Q: A valine on a strand of the target, with nanobody side chains gathered around it, marks this site on a dinitrogenase iron-molybdenum cofactor protein.

The target sequence is MIKMSTKKIAFPGTVEGLNGELVGHFGHTPTFLTIEYDENTKAVITVEVIQNSPHEQGGCMTPVMLLKNNGVSEVVVGGIGQRPLMGFIQVGIEPYRGIQGTIKQNFEAFKQNLLKKLSQATCQH

The starting nanobody is EVQLVESGGGLVQAGESLRLSCAASGSLSGLVLIGWYRQPPGKQREGVAAISSRGIPLYAESVKGRFAISKANAKNTVYLQMNSLRPEDTAVYYCKVDLIDDSYWGQGTQVTVSS

Predicted starting complex, target first:
Amino acid sequence: MIKMSTKKIAFPGTVEGLNGELVGHFGHTPTFLTIEYDENTKAVITVEVIQNSPHEQGGCMTPVMLLKNNGVSEVVVGGIGQRPLMGFIQVGIEPYRGIQGTIKQNFEAFKQNLLKKLSQATCQH
Amino acid sequence: EVQLVESGGGLVQAGESLRLSCAASGSLSGLVLIGWYRQPPGKQREGVAAISSRGIPLYAESVKGRFAISKANAKNTVYLQMNSLRPEDTAVYYCKVDLIDDSYWGQGTQVTVSS
């Protein structure tokens, strides 16, 4: 098998990109920064911006559908309501609780398995 | 290594326009964002506008609808069209390139908007 195995993780972000703070209120951000990475090595392949934009046809798309349609596997959030949380789980996007800090700091914590999975909380409490 | 050359700053009256350009040379492998920060007198440097490697623009709220960022891919040049300028837009404007592991800054160009 010669195929690279990659995943894509999303962060609510701003014009400041990887060096910007993780946006804390999930439902208010129109913009996500995505990191595509090698699943085995965790090496970064590309970093891209996804947004609901008034000049694009999908401008009223829910954040869950925006991320699903862009092939996102994981999302890191500071705070999230129960409806979008269940939406992510239903479409196969794994939600993680972010830490206070930059998107870059959050991605480093993700690579070290330091972020809490939010899908487990729905099963027990 | 990346080198950045900014141009297009100057003195204008409120309501007028300016166009900044930033030419990047060197390797842009791993480009995340290229764009503009500004530092108003006596204030911290702040992000203004940026464009992703695939051409997706981002704007600070204070400039949405007035500023437009674009990228000429063949030339590695980024433009900031600044319309309807206001005195509060007065600042040193810096080009910045963010790669996955590194960042590079230009030397800055002064924009002064008189009332």
């Amino acid at each position: 098998m010669i195929k690279m195995s990659t995943k894509k993780i999303a962060f609510p972000g701003t014009v400041e990109g990887l060096n910007g703070e993780l946006v804390g209120h999930f439902g208010h951000t129109p913009t996500f920064l995505t990191i595509e990475y090698d699943e085995n090595t965790k090496a970064v392949i590309t970093v891209e911006v996804i947004q609901n934009s008034p000049h694009e046809q999908g401008g009223c798309m829910t954040p869950v559908m925006l991320l699903k349609n862009n092939g996102v596997s994981e999302v890191v959030v500071g705070g999230i309501g129960q409806r979008p949380l269940m939406g992510f789980i239903q479409v196969g996007i794994e939600p993680y609780r972010g830490i206070q800090g930059t998107i870059k700091q959050n991605f480093e914590a993700f690579k070290q398995n330091l972020l809490k999975k939010l899908s487990q909380a729905t099963c027990q409490h | 290594e990346v080198q950045l050359v900014e141009s297009g700053g100057g003195l204008v009256q409120a309501g007028e326009s300016l166009r900044l350009s930033c030419a990047a040379s060197g390797s842009l492998s791993g480009l995340v964002l290229i764009g503009w920060y500004r530092q108003p007198p006596g204030k911290q440097r702040e992000g203004v506008a940026a464009i992703s490697s695939r051409g997706i623009p981002l704007y600070a709220e204070s400039v949405k609808g007035r500023f437009a960022i674009s990228k000429a891919n063949a030339k590695n040049t980024v433009y900031l069209q600044m319309n309807s300028l206001r005195p509060e837009d007065t600042a040193v404007y810096y080009c910045k390139v963010d790669l996955i592991d590194d960042s590079y800054w230009g030397q800055g160009t002064q924009v002064t908007v008189s009332s």

How do they meet?

A: Every structure and outcome here is predicted by computation, and none is measured. Numbering runs sequentially along each chain. That valine is target Val49, met by Ser52, Ile56 and Leu58 of the binder's CDR2 loop. Binder Val32, Tyr37, Arg54 and Ile100 rest against target Leu18, Glu16, Glu48 and Val44, respectively. This design is our reference until a mutant outperforms it.

Q: What does Val32 to Leu, in CDR1, do?

A: Computed binding goes down sharply. Valine nestles against target Leu18 and Val47, whereas the leucine mutant cannot be placed reliably. Both are hydrophobic, so the longer side chain may simply lack room.

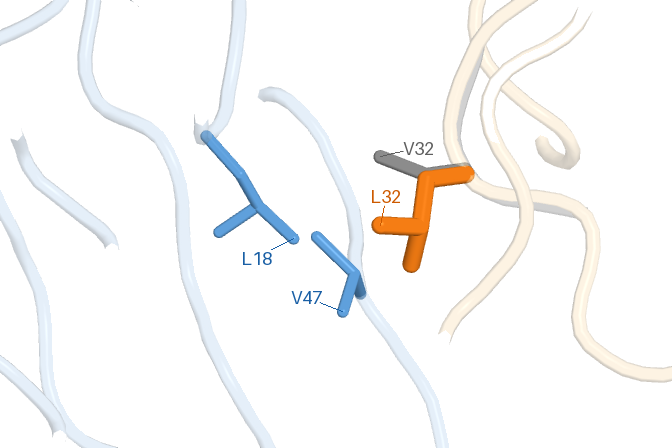
Val32 to Leu overlaid on the reference pose, with the old side chain gray, the new orange, and target Leu18 and Val47 blue. Throughout, dashed lines are the polar contacts of just the one model drawn; the text counts only contacts that most of the models share.

Q: And Ser52 to Gly, in CDR2?

A: The modelled interface improves, making this the reference. Glycine gives up most of serine's contact with target Val49, but binder Leu58 gains target Thr14. Removing a side chain perhaps lets the loop settle better.

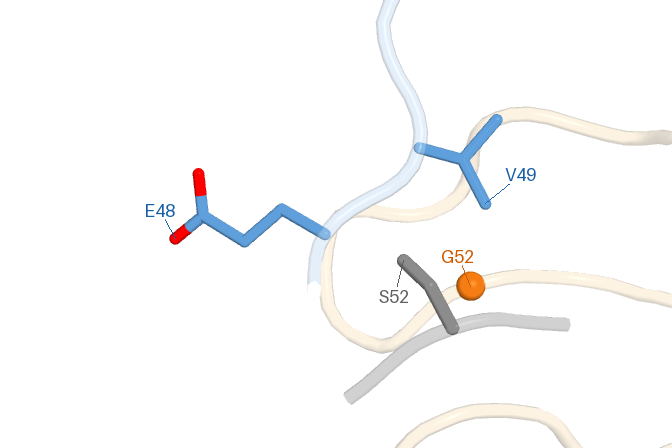
Ser52 to Gly beside target Glu48 and Val49.

Q: What about Leu33 to Met in CDR1 with Ile56 to Leu in CDR2?

A: Computed binding goes down steeply. In the reference, Leu33 skims the target's Thr14 to Gly17 loop and Val49, while Ile56 lies against target Val49 and Gln51. The mutant has no dependable placement, and this pair alone cannot show which mutation is responsible.

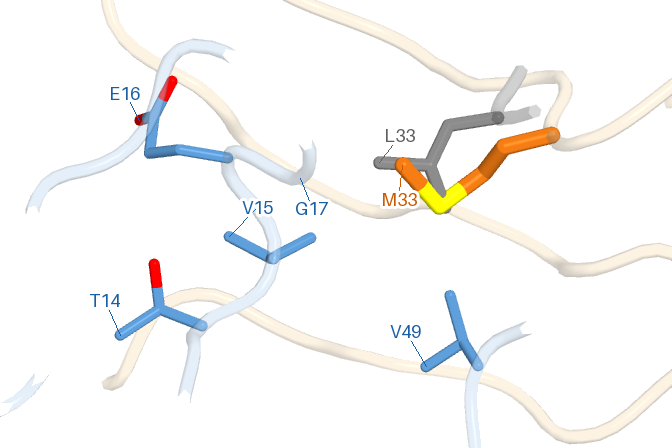
Leu33 to Met near target Thr14 through Gly17 and Val49.

Q: And Ile56 to Leu alone?

A: The modelled interface deteriorates badly, so this mutation suffices for a large loss. The fit against target Val49 and Gln51 gives way to an uncertain docking. Leucine branches farther from the backbone than isoleucine, a shape that may sit awkwardly on this strand.

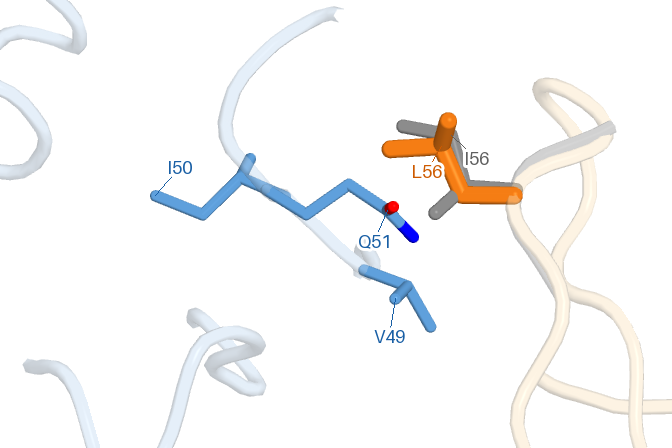
Ile56 to Leu overlaid on the reference pose, with target Val49, Ile50 and Gln51.

Q: How does Ser53 to Arg, in CDR2, fare?

A: Computed binding goes up, and the reference now carries Arg53 alongside Gly52. Serine has no lasting target contact. The long, positive arginine reaches target Glu48 and forms a salt bridge, which probably explains the gain.

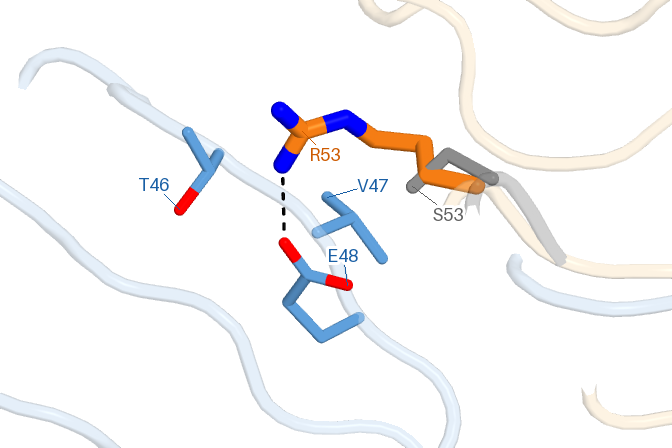
Ser53 to Arg facing target Thr46, Val47 and Glu48.

Q: What happens with Lys96 to His and Asp98 to Glu, in CDR3?

A: The modelled interface improves, and both join the reference. Lys96 grazes target Asn19, while histidine has no consistent partner. Asp98 only brushes target Glu16 and Asn19, but glutamate, one carbon longer, lies against Gly17 and Leu18 and hydrogen bonds to the Leu18 backbone. The backbone of binder Gly47 also gains a hydrogen bond to target Glu16. The extra reach plausibly helps, though neither mutation is isolated.

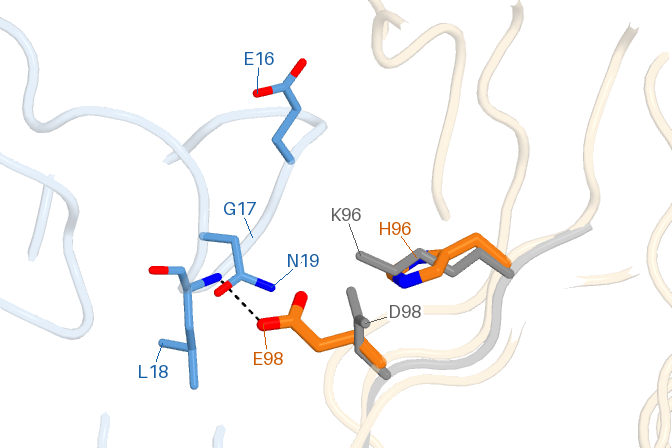
Asp98 to Glu and Lys96 to His beside target Glu16 through Asn19.

Q: Suppose the mutation is Glu98 to Ile?

A: Computed binding goes down a long way, and no trustworthy pose emerges. An isoleucine side chain cannot replace glutamate's hydrogen bond to target Leu18, and probably suits the exposed polar backbone poorly.

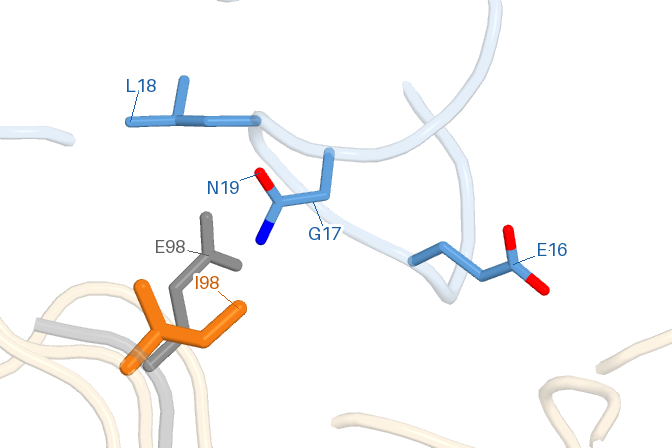
Glu98 to Ile overlaid on the reference pose, with target Glu16 through Asn19.

Q: What of Arg54 to Gln with Leu58 to Tyr, in CDR2?

A: The modelled interface deteriorates severely. Neutral glutamine loses Arg54's salt bridge to target Glu48. Tyrosine reaches target Gln51 and hydrogen bonds to the Val49 backbone, but abandons leucine's contacts with Gly13, Thr14 and Val15. Binder Leu33 gains target Val49, while Val32 loses target Leu18 and Ile56 loses target Val49 and Ile50. The new contacts apparently cannot repay such widespread losses.

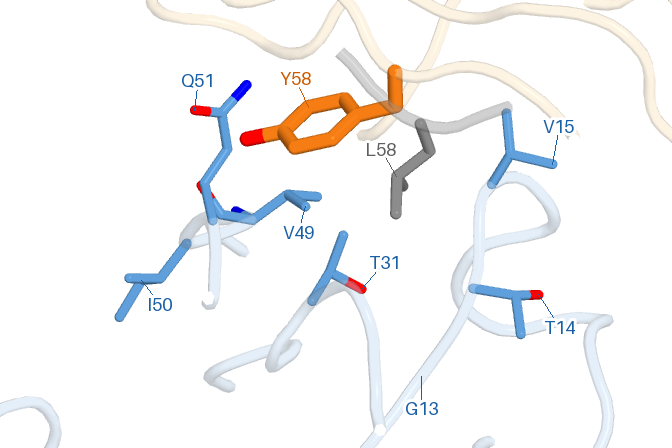
Leu58 to Tyr among target Gly13 through Val15, Thr31 and Val49 through Gln51.

Q: And Glu98 to Tyr?

A: Computed binding goes down heavily, leaving the binder's position unresolved. Tyrosine can hydrogen bond, but its rigid ring may not fit where glutamate meets target Gly17 and Leu18.

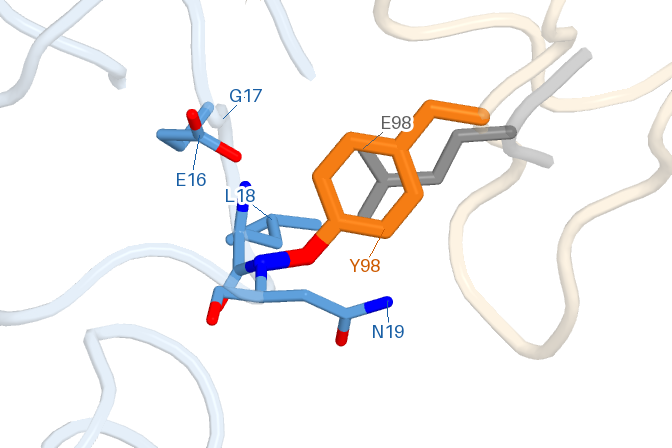
Glu98 to Tyr near target Glu16 through Asn19.

Q: How about Arg54 to Asp with Leu58 to Val?

A: Here the modelled interface deteriorates. Aspartate puts a negative charge beside target Glu48, replacing a salt bridge. The shorter valine keeps target Val15, Thr31 and Val49 but loses Gly13 and Thr14. Repulsion and reduced packing could both contribute, despite new hydrogen bonds from the binder's Pro57 backbone to target Gln51 and from Glu98 to target Asn19.

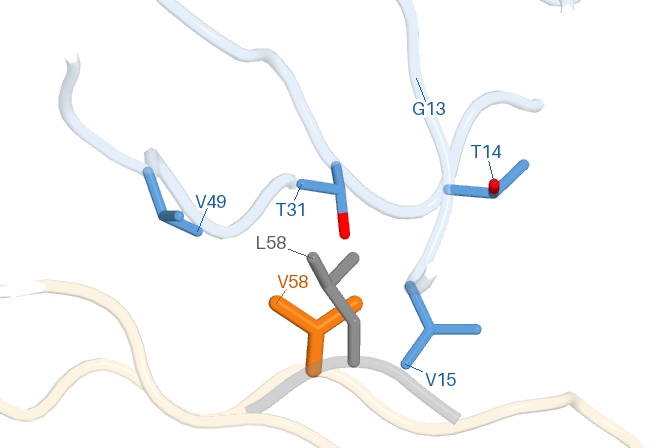
Leu58 to Val with target Gly13 through Val15, Thr31 and Val49.

Q: What follows from Tyr59 to Phe, in CDR2?

A: Computed binding stays about level, and the reference stands. Either ring only grazes target Val15, so the hydroxyl seems dispensable. Binder Ile56 loses target Ile50 at little apparent cost.

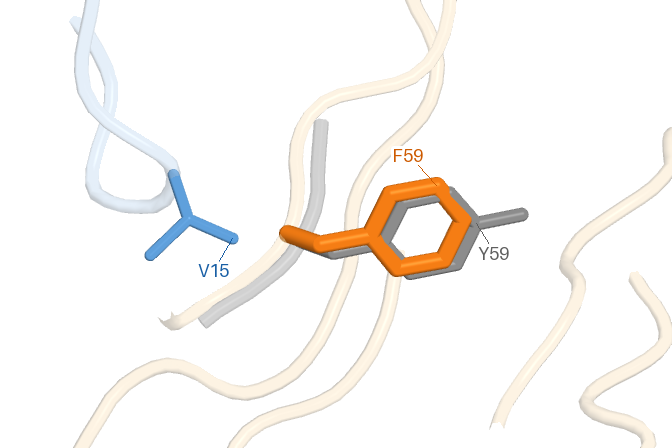
Tyr59 to Phe beside target Val15.

Q: And Ala50 to Lys with Tyr59 to Glu, also in CDR2?

A: Computed binding goes down. Alanine hardly reaches target Val15, whereas lysine presses against it and hydrogen bonds to its backbone. Binder Tyr37 also gains a hydrogen bond to target Glu16. However, Glu59 lacks tyrosine's light contact, and binder Ile56, Leu58 and Glu98 lose target Ile50, Thr14 and Gly17, respectively. The pair may nudge the binder out of position.

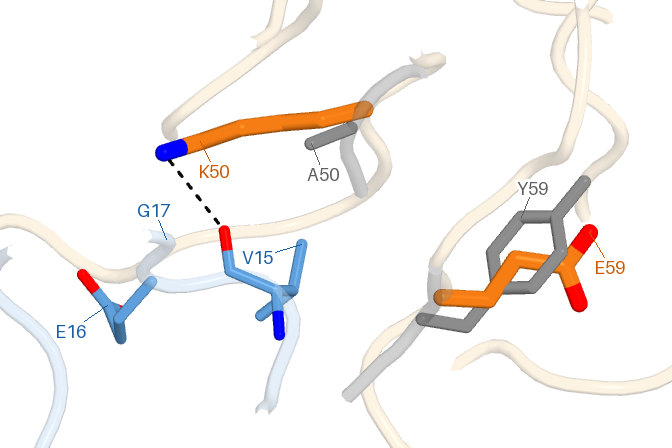
Ala50 to Lys and Tyr59 to Glu near target Val15, Glu16 and Gly17.

Q: What do Leu33 to Val in CDR1 and Pro57 to Asn in CDR2 do together?

A: The modelled interface deteriorates. Leu33 rests on target Gly17 in this reference, and valine scarcely reaches it. Proline and asparagine both just brush target Gln51, while contacts elsewhere are both gained and lost. Shorter reach or the loss of proline's rigidity could be responsible.

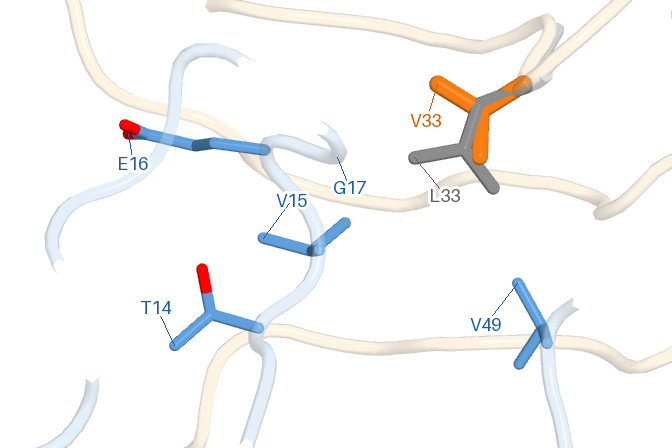
Leu33 to Val near target Thr14 through Gly17 and Val49.

Q: What about Glu98 to Val?

A: Computed binding goes down drastically, with no convincing pose to replace the hold on target Gly17 and Leu18. Since even the earlier aspartate allows docking, isoleucine, tyrosine and valine together suggest that this spot rejects hydrophobic or aromatic side chains.

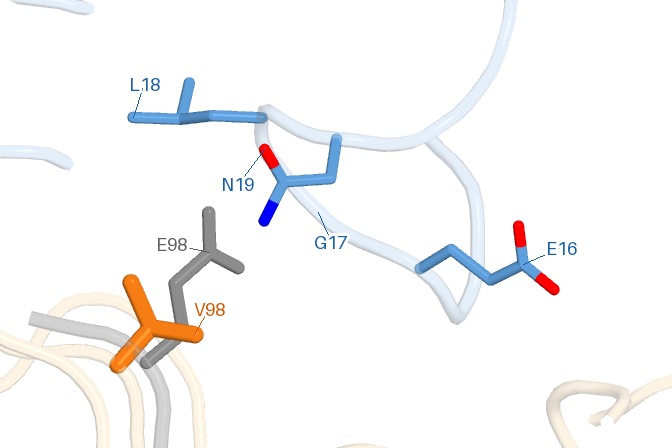
Glu98 to Val overlaid on the reference pose, with target Glu16 through Asn19.

Q: How does Ile56 to Asn compare?

A: The modelled interface is about as good as before, and the reference keeps isoleucine. Asparagine trades packing against target Val49, Ile50 and Gln51 for a hydrogen bond to the Val49 backbone, and binder Leu58 loses target Thr14. That bond may compensate, an option leucine's side chain lacks at position 56.

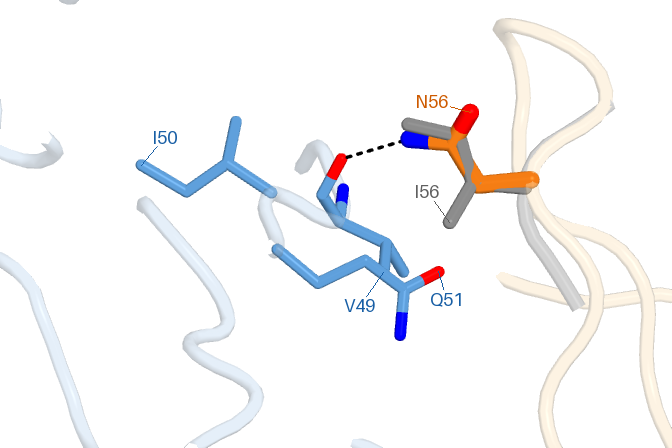
Ile56 to Asn along target Val49, Ile50 and Gln51.

Q: And Arg53 to Tyr with Tyr59 to His?

A: The modelled interface deteriorates greatly. Tyr53 forfeits the salt bridge to target Glu48 and merely skims Val47, while His59 loses the faint contact with target Val15. Binder Ile56 and Leu58 also shed some packing. The missing charge is a plausible cause, although histidine's share is unknown.

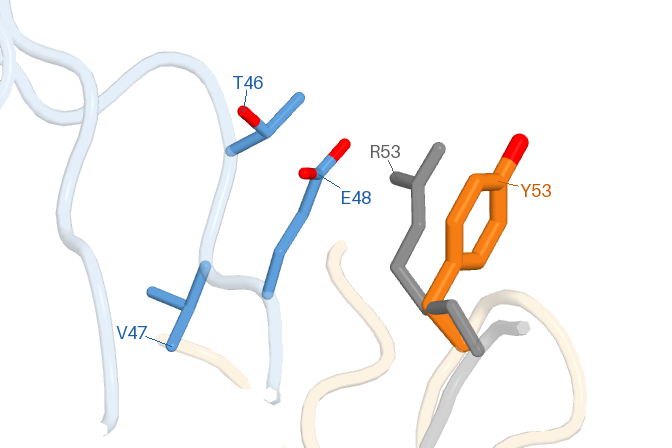
Arg53 to Tyr facing target Thr46, Val47 and Glu48.

Q: Which design comes out best?

A: The one combining Ser52 to Gly, Ser53 to Arg, Lys96 to His and Asp98 to Glu. Its computed binding is far above the start's, and its interface is confidently predicted.

Its sequence is EVQLVESGGGLVQAGESLRLSCAASGSLSGLVLIGWYRQPPGKQREGVAAIGRRGIPLYAESVKGRFAISKANAKNTVYLQMNSLRPEDTAVYYCHVELIDDSYWGQGTQVTVSS

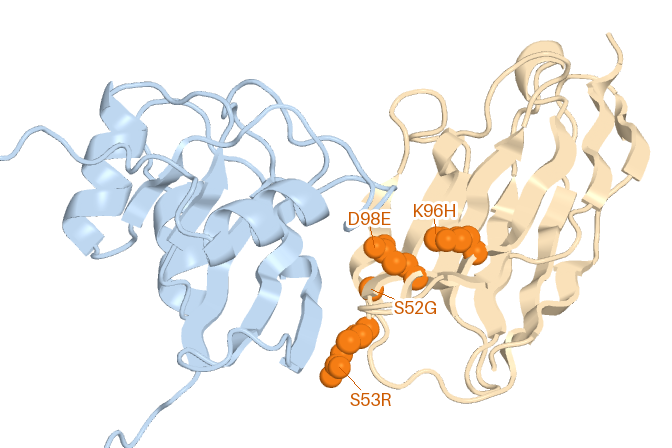
The whole final complex, target pale blue and binder pale orange, with side chains that differ from the start as orange spheres.

Q: So what does this target want from a binder?

A: The predictions favor arginines at binder positions 53 and 54 to pair with target Glu48, glutamate at 98 to reach the target's Leu18 backbone, and glycine over serine at 52. They also favor closely fitted hydrophobic side chains: Val32 against target Leu18 and Val47, and Leu58 spanning the target's Gly13 to Val15 loop, Thr31 and Val49. Position 56 accepts either isoleucine's packing or asparagine's hydrogen bond, and binder Leu33, Tyr37, Gly47 and Ile100 complete the interface.

They disfavor leucine at 32 or 56 and hydrophobic or aromatic residues at 98. Less certainly, since those mutations come in pairs, they argue against removing either arginine, resizing Leu58, shortening Leu33 or placing lysine at 50.